# Side-chain changes at the interface of a minibinder and Cas2

The surface covered by the binder comprised a helix bearing leucine and alanine side chains, a neighbouring strand with a glutamate and an arginine, and a C-terminal region ending in a hydrophobic tail. It belonged to the CRISPR-associated endoribonuclease Cas2 from Cytophagales, and the binder was a minibinder of 87 residues in four helices.

Target sequence: MLYLASYDIENDKLRLKVANSLLAAGLERLQRSVFVGTLDDGGQQRLLTEINRYLLDADPAGTQFMLMPLAEAYARKTDWLGHGPPDWTYHCHQALTLII

Starting binder sequence: SLREEIERLFEELAELFRENGYDASGFIYRFRRAAGRPDYLRVIKEAALERLDRAAASGEISEEFAERAKRLIEALYRKEIELFRAS

Predicted complex (target, then binder):
């Protein structure tokens, strides 16, 4: 399923860990704190479990993370201004094959 | 040129994966999108190396395939860093 991930995290070290976990999970960074990509159910659960572990060590008032499912048909209709949009055709047709 | 070398390495990686019944296109897309961002490239590379090691350890892929894939990914990373420093 296609997801949008976004976070607002005050702690610099925690923020870097979350960003690196999203990159390592195969999501593309669209903005400083906004990522997009496709995850299967196992990948989604592993990512949420990993990030939740980071958040348990943080001040709840300065920390939030969301992972929102996107309908592919509507993602393709995204209005984009500025530097290069992501390849929505790629993201909407990505095979979930990171068993390499 | 460095760009041409990088493109040849991407083609080699894609062919290696295809020959082994896998698809490297997701990695190639993400690596291309991270060009110019050394820290992103390093994370993407390290995650791919870890996945290859894990798959080889479980027997899902051969050690030979994993080692060849890792060498290509390391070479891609080095060339992208070299290109970034030259720009």

All structures were computed, and each outcome came from comparing predicted interfaces, with nothing measured. Every round changed the current lead, meaning the best design up to that point, and changes were carried forward only where stated.

## Binder side chains around the target's strand, helix and tail

In round 1, Tyr29Phe + Phe65Met was predicted to bind far more weakly than the starting design. Binder Tyr29, on helix 2, had rested against target Glu28, Asp87 and Tyr90, hydrogen bonding to Glu28 and the Asp87 backbone. Binder Phe65, on helix 4, had no stable contact with Cas2. The variant could not be placed reliably on the target. Removal of the tyrosine hydroxyl was a plausible cause, although the two changes were not separated.

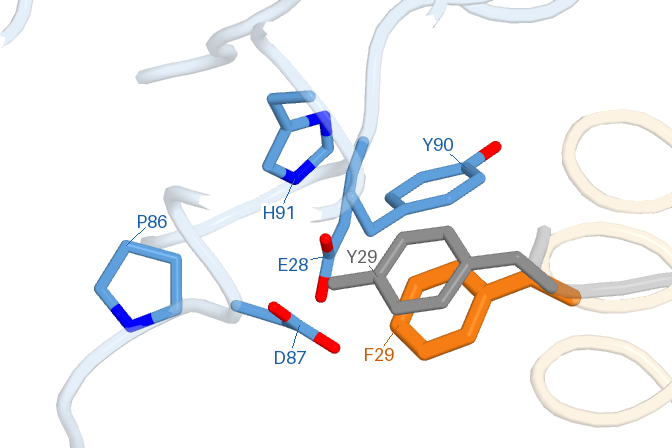
Binder Tyr29Phe is shown with the old side chain in gray, the new one in orange, and target Glu28, Pro86, Asp87, Tyr90 and His91 in blue. Here and below, any dashes link polar atoms that lie close in one sampled model; the text goes by what most predictions agree on, which may be fewer bonds.

Round 2 introduced Phe17Val + Arg30Ala, with a large predicted loss. Binder Phe17, on helix 1, had touched the target's terminal Ile100, while binder Arg30, on helix 2, had lain against target Gly26. Both replacements were shorter and may have left gaps, but no dependable model of the complex emerged to show this.

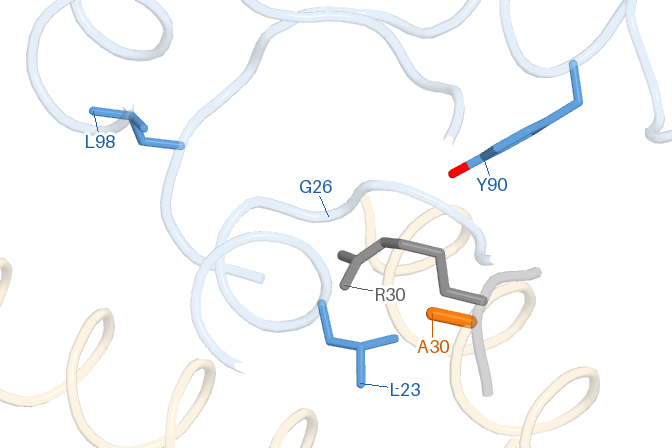
Binder Arg30Ala is shown beside target Leu23, Gly26, Tyr90 and Leu98.

Ile44Met + Phe65Gln, in round 3, was expected to hurt. Binder Ile44, on helix 3, had only grazed target Leu23, and Phe65 had made no consistent contact, yet the variant's position on Cas2 became uncertain. The contacts did not explain this loss, which might have involved the binder's internal packing.

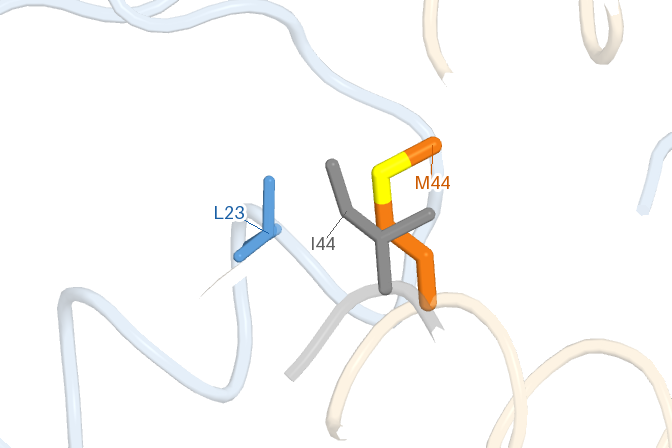
Binder Ile44Met is shown next to target Leu23.

Round 4 tested Arg33Tyr alone, and the change was predicted to be very harmful. From helix 2, binder Arg33 had lain along target Glu28 and formed a salt bridge with it. With tyrosine, no bound arrangement was predicted with confidence. A neutral ring cannot supply a countercharge to glutamate, which suggested that the charge pair mattered.

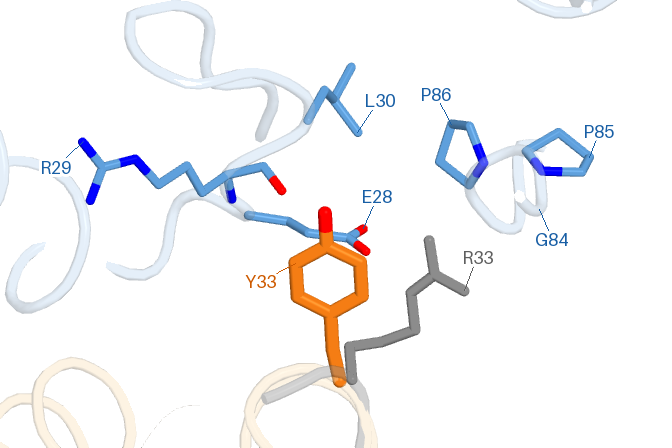
Binder Arg33Tyr is overlaid on the earlier design's pose, near target Glu28, Arg29, Gly84 and Pro85.

A large predicted loss followed Tyr29Glu in round 5. The change removed the ring and hydroxyl that had engaged target Glu28, Asp87 and Tyr90, and the binder's placement became unreliable. Glutamate probably suited this site poorly because it offered less packing surface and brought a negative charge toward two acidic target residues.

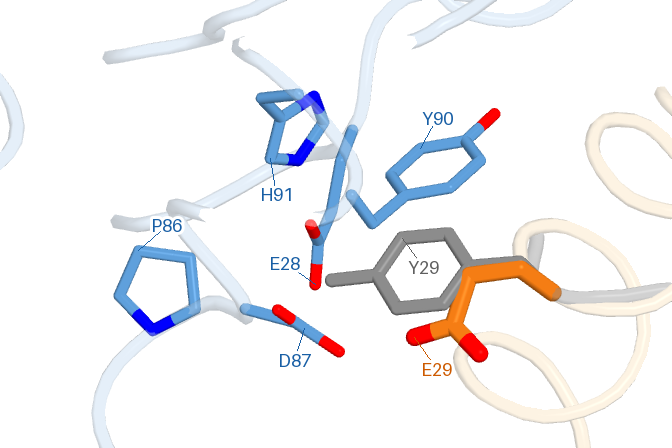
Binder Tyr29Glu is overlaid on the earlier design's pose, among target Glu28, Asp87 and Tyr90.

## Binder helix 3 against target Leu23, Ala24 and Arg29

With Tyr40Phe, in round 6, the design was predicted to bind more weakly. Binder Tyr40 had contacted target Leu23 and Arg29 and hydrogen bonded to the arginine. Phenylalanine kept the ring but gave no well-defined complex. Since only the hydroxyl was removed, the result pointed to the value of a polar partner for target Arg29.

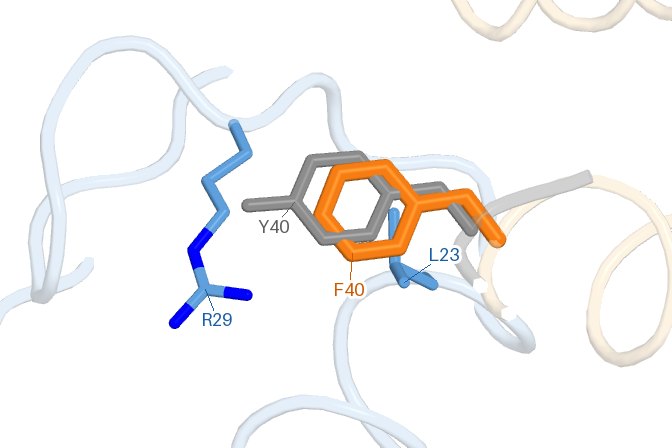
Binder Tyr40Phe is shown with target Leu23 and Arg29.

Round 7 combined Tyr40Met + Leu52Phe and was expected to hurt severely. Methionine could not reproduce the tyrosine's hydrogen bond to target Arg29, and phenylalanine added bulk where binder Leu52 had met target Ile100. Either change could have been responsible, and the model was too uncertain to assign new contacts.

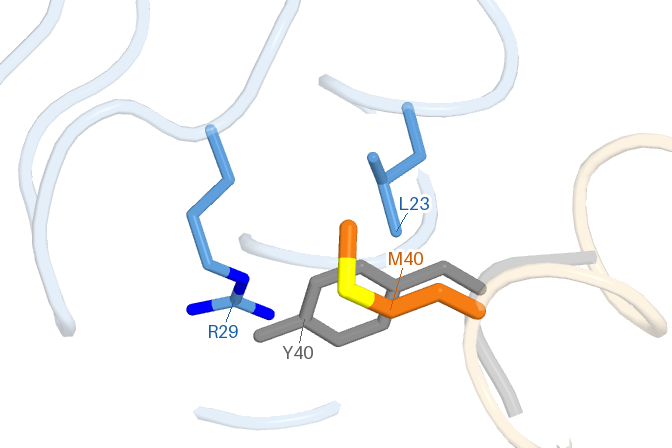
Binder Tyr40Met is shown beside target Leu23 and Arg29.

In round 8, Arg51Val was predicted to be strongly harmful. Binder Arg51 had formed a hydrogen bond to the backbone of target Ala24, near the end of the target helix, where carbonyl groups are often available to donors. Valine is short, has no side-chain donor and is less favorable in a helix, any of which might explain why the variant found no convincing position on Cas2.

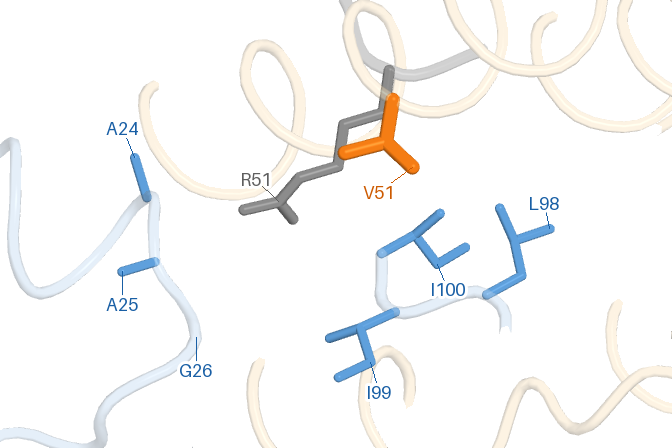
Binder Arg51Val is shown with target Ala24, Ala25, Gly26, Leu98, Ile99 and Ile100.

Round 9 reversed the charge at the same position with Arg51Glu, giving a predicted loss. The bound geometry was again unresolved. Glutamate is polar, but its charged form cannot donate a hydrogen bond, so it probably could not replace arginine at the backbone of target Ala24.

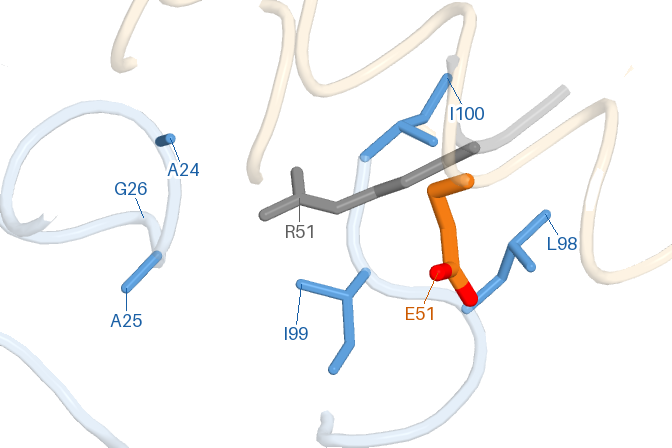
Binder Arg51Glu is shown near target Ala24 to Gly26 and Leu98 to Ile100.

The Arg51Phe variant of round 10 was predicted to bind much more weakly. Its ring offered no donor for target Ala24, and no trustworthy complex was obtained despite the hydrophobic target tail nearby. Together, the replacements at this position suggested a need for arginine's combination of reach, positive charge and hydrogen bonding.

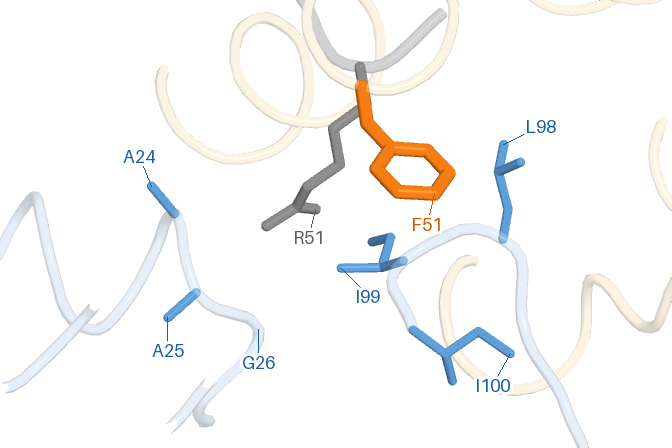
Binder Arg51Phe is shown with target Ala24 and the tail residues Leu98, Ile99 and Ile100.

## The target's C-terminal region and adjoining surface

Round 11 applied Tyr29Arg + Tyr40Ser to the current lead, still the starting design, and the pair was expected to hurt. It removed the aromatic packing against target Glu28, Asp87 and Tyr90 at one site and against target Leu23 and Arg29 at the other. Both replacements could form hydrogen bonds in principle, but their partners could not be established, and neither change could be blamed individually.

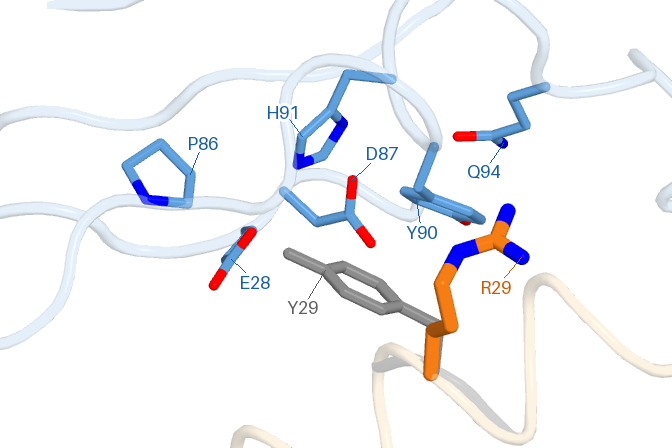
Binder Tyr29Arg is overlaid on the earlier design's pose, near target Glu28, Asp87, Tyr90 and Gln94.

Arg30Val, in round 12, produced a large predicted loss. Binder Arg30 had covered target Gly26, whereas the valine variant had no reliably modelled contacts. Glycine has no side chain to extend toward a partner, so a long, flexible binder residue may have been needed to reach it.

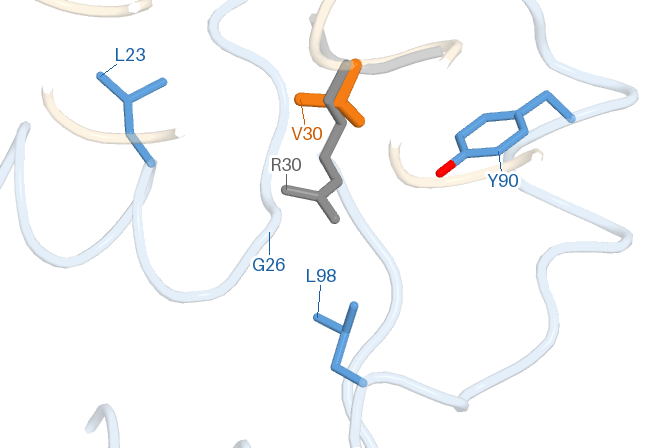
Binder Arg30Val is overlaid on the earlier design's pose, beside target Leu23, Gly26, Tyr90 and Leu98.

In round 13, the Phe17Leu variant was predicted to bind more tightly. Leucine preserved the contact with target Ile100, and binder Leu13 on helix 1 and Ile73 on helix 4 now touched that residue as well. The smaller hydrophobic side chain may have let the terminal isoleucine settle further between the binder's helices. This variant became the current lead.

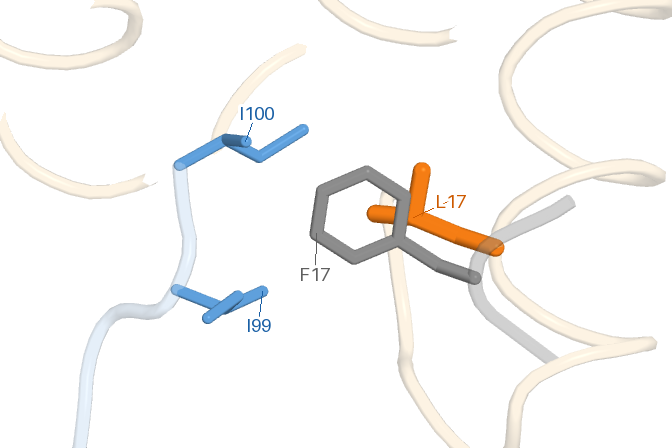
Binder Phe17Leu is shown with target Ile99 and Ile100.

Round 14 added Arg30Phe, which was predicted to be very harmful. In the current lead, binder Arg30 both lay against target Gly26 and hydrogen bonded to the backbone of target Ile100. Phenylalanine could not make that bond, and the complex became poorly defined. Size alone therefore seemed insufficient at this position.

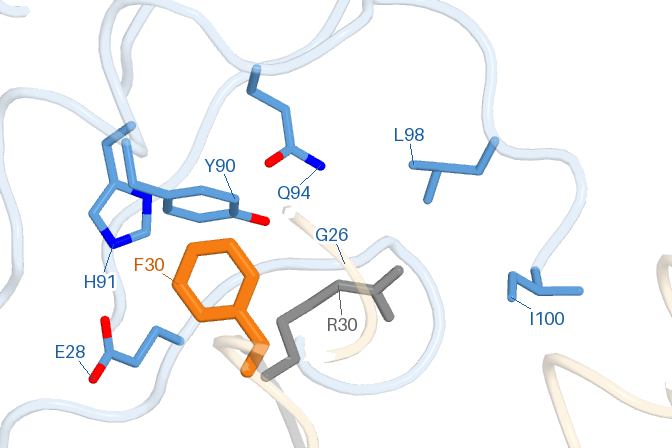
Binder Arg30Phe is overlaid on the earlier design's pose, near target Gly26, Tyr90, Leu98 and Ile100.

With Tyr29Arg + Arg30Ala, in round 15, the design was predicted to bind far more weakly than the current lead. These adjacent binder residues had linked helix 2 to target Gly26, Glu28, Asp87, Tyr90 and Ile100, and without them the binder had no credible placement. The effects were not separable, but the loss agreed with earlier single changes at both positions.

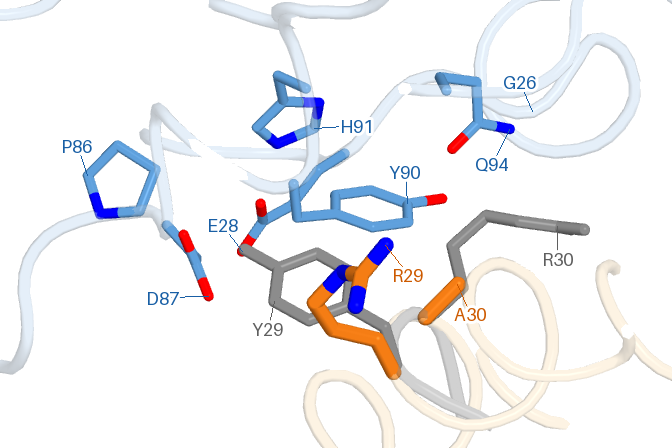
Binder Tyr29Arg + Arg30Ala is overlaid on the earlier design's pose, with target Gly26, Glu28, Asp87 and Tyr90.

## The binder's loops and the start of helix 3

Round 16 introduced Arg37His + Glu60Lys, with a predicted gain. Both positions lay in binder loops. Neither arginine nor histidine at position 37 held a persistent target contact, while position 60 went from brushing target Ile99 to brushing target Thr97. Such marginal contacts did not explain the gain, and neither change could be credited alone. Both joined Phe17Leu in the current lead.

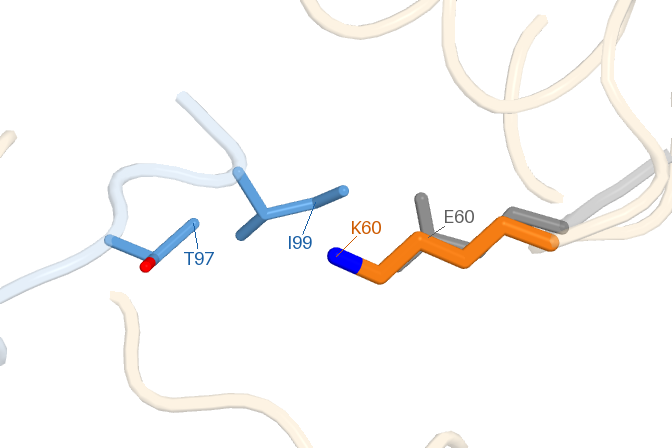
Binder Glu60Lys is shown beside target Thr97 and Ile99.

Lys60Arg, in round 17, was predicted to be harmless but of no clear benefit. Arginine kept the positive charge and lost the faint contact with target Thr97, which suggested that this contact contributed little. The current lead retained lysine.

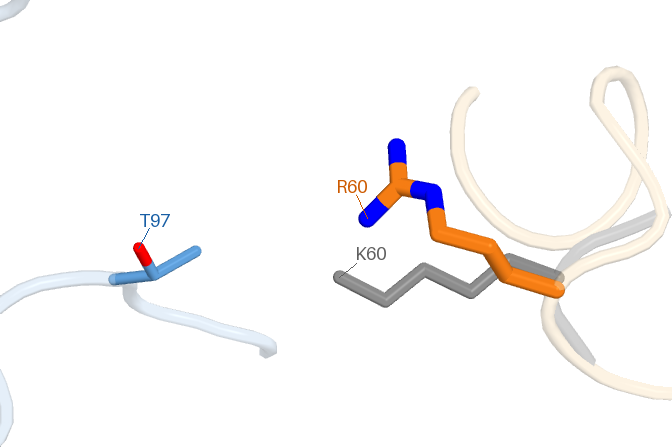
Binder Lys60Arg is shown next to target Thr97.

In round 18, Tyr40Asp was expected to help. Aspartate remained against target Leu23 and exchanged the tyrosine's packing and hydrogen bond with target Arg29 for a salt bridge. Taken with the predicted loss for phenylalanine, this implied that an oxygen able to engage the arginine mattered more than a ring. Methionine and the short, neutral serine fitted that reading, although both were tried only alongside other changes. Tyr40Asp was carried forward.

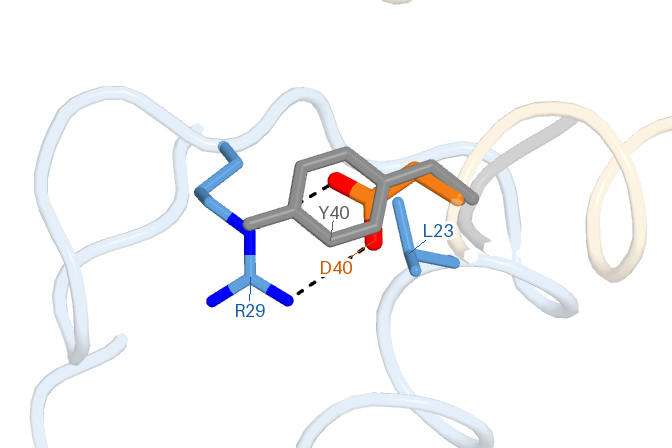
Binder Tyr40Asp is shown with target Leu23 and Arg29.

## The interface as a whole

The best design overall carried Phe17Leu + Arg37His + Tyr40Asp + Glu60Lys and was predicted to bind far more tightly than the starting design, in a confidently modelled complex.

Final binder sequence: SLREEIERLFEELAELLRENGYDASGFIYRFRRAAGHPDDLRVIKEAALERLDRAAASGKISEEFAERAKRLIEALYRKEIELFRAS

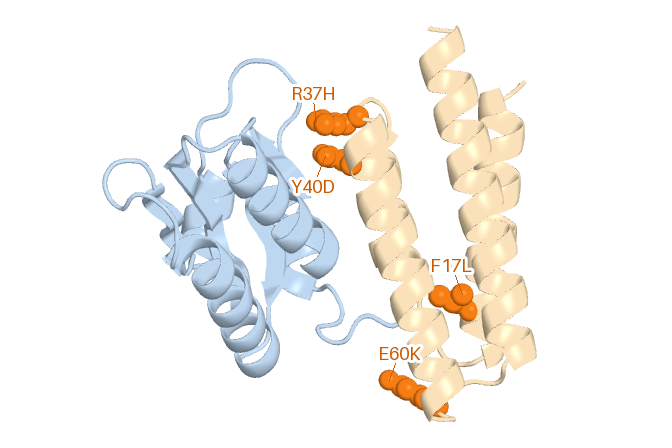
The whole final complex is shown with the target in pale blue, the binder in pale orange, and the side chains that differ from the start as orange spheres.

The predictions favored a hydrophobic pocket for the target's terminal Ile100, lined by binder Leu13, Leu17, Phe27, Ala48, Leu52 and Ile73, with leucine preferred to phenylalanine at position 17. Beside it, binder Tyr22 met target Ile99. Binder Val43, Ile44 and Ala47 supplied a second nonpolar patch over the target helix at Asn20, Leu23 and Ala24, although none of these three was changed in isolation.

Around these patches, the predictions favored closely matched polar side chains. Binder position 29 suited a tyrosine, which combined ring packing with hydrogen bonds to target Glu28 and the Asp87 backbone. Arginine was preferred at binder position 30 for target Gly26 and the Ile100 backbone, at 33 for target Glu28 and the Gly84 and Pro85 backbone, and at 51 for the target's Ala24 backbone and tail. Binder position 40 did best with an aspartate opposite target Arg29. On these predictions, the changes to avoid were replacing those arginines with short, aromatic or acidic residues, placing a negative charge near target Glu28 and Asp87, and leaving target Arg29 without a polar partner.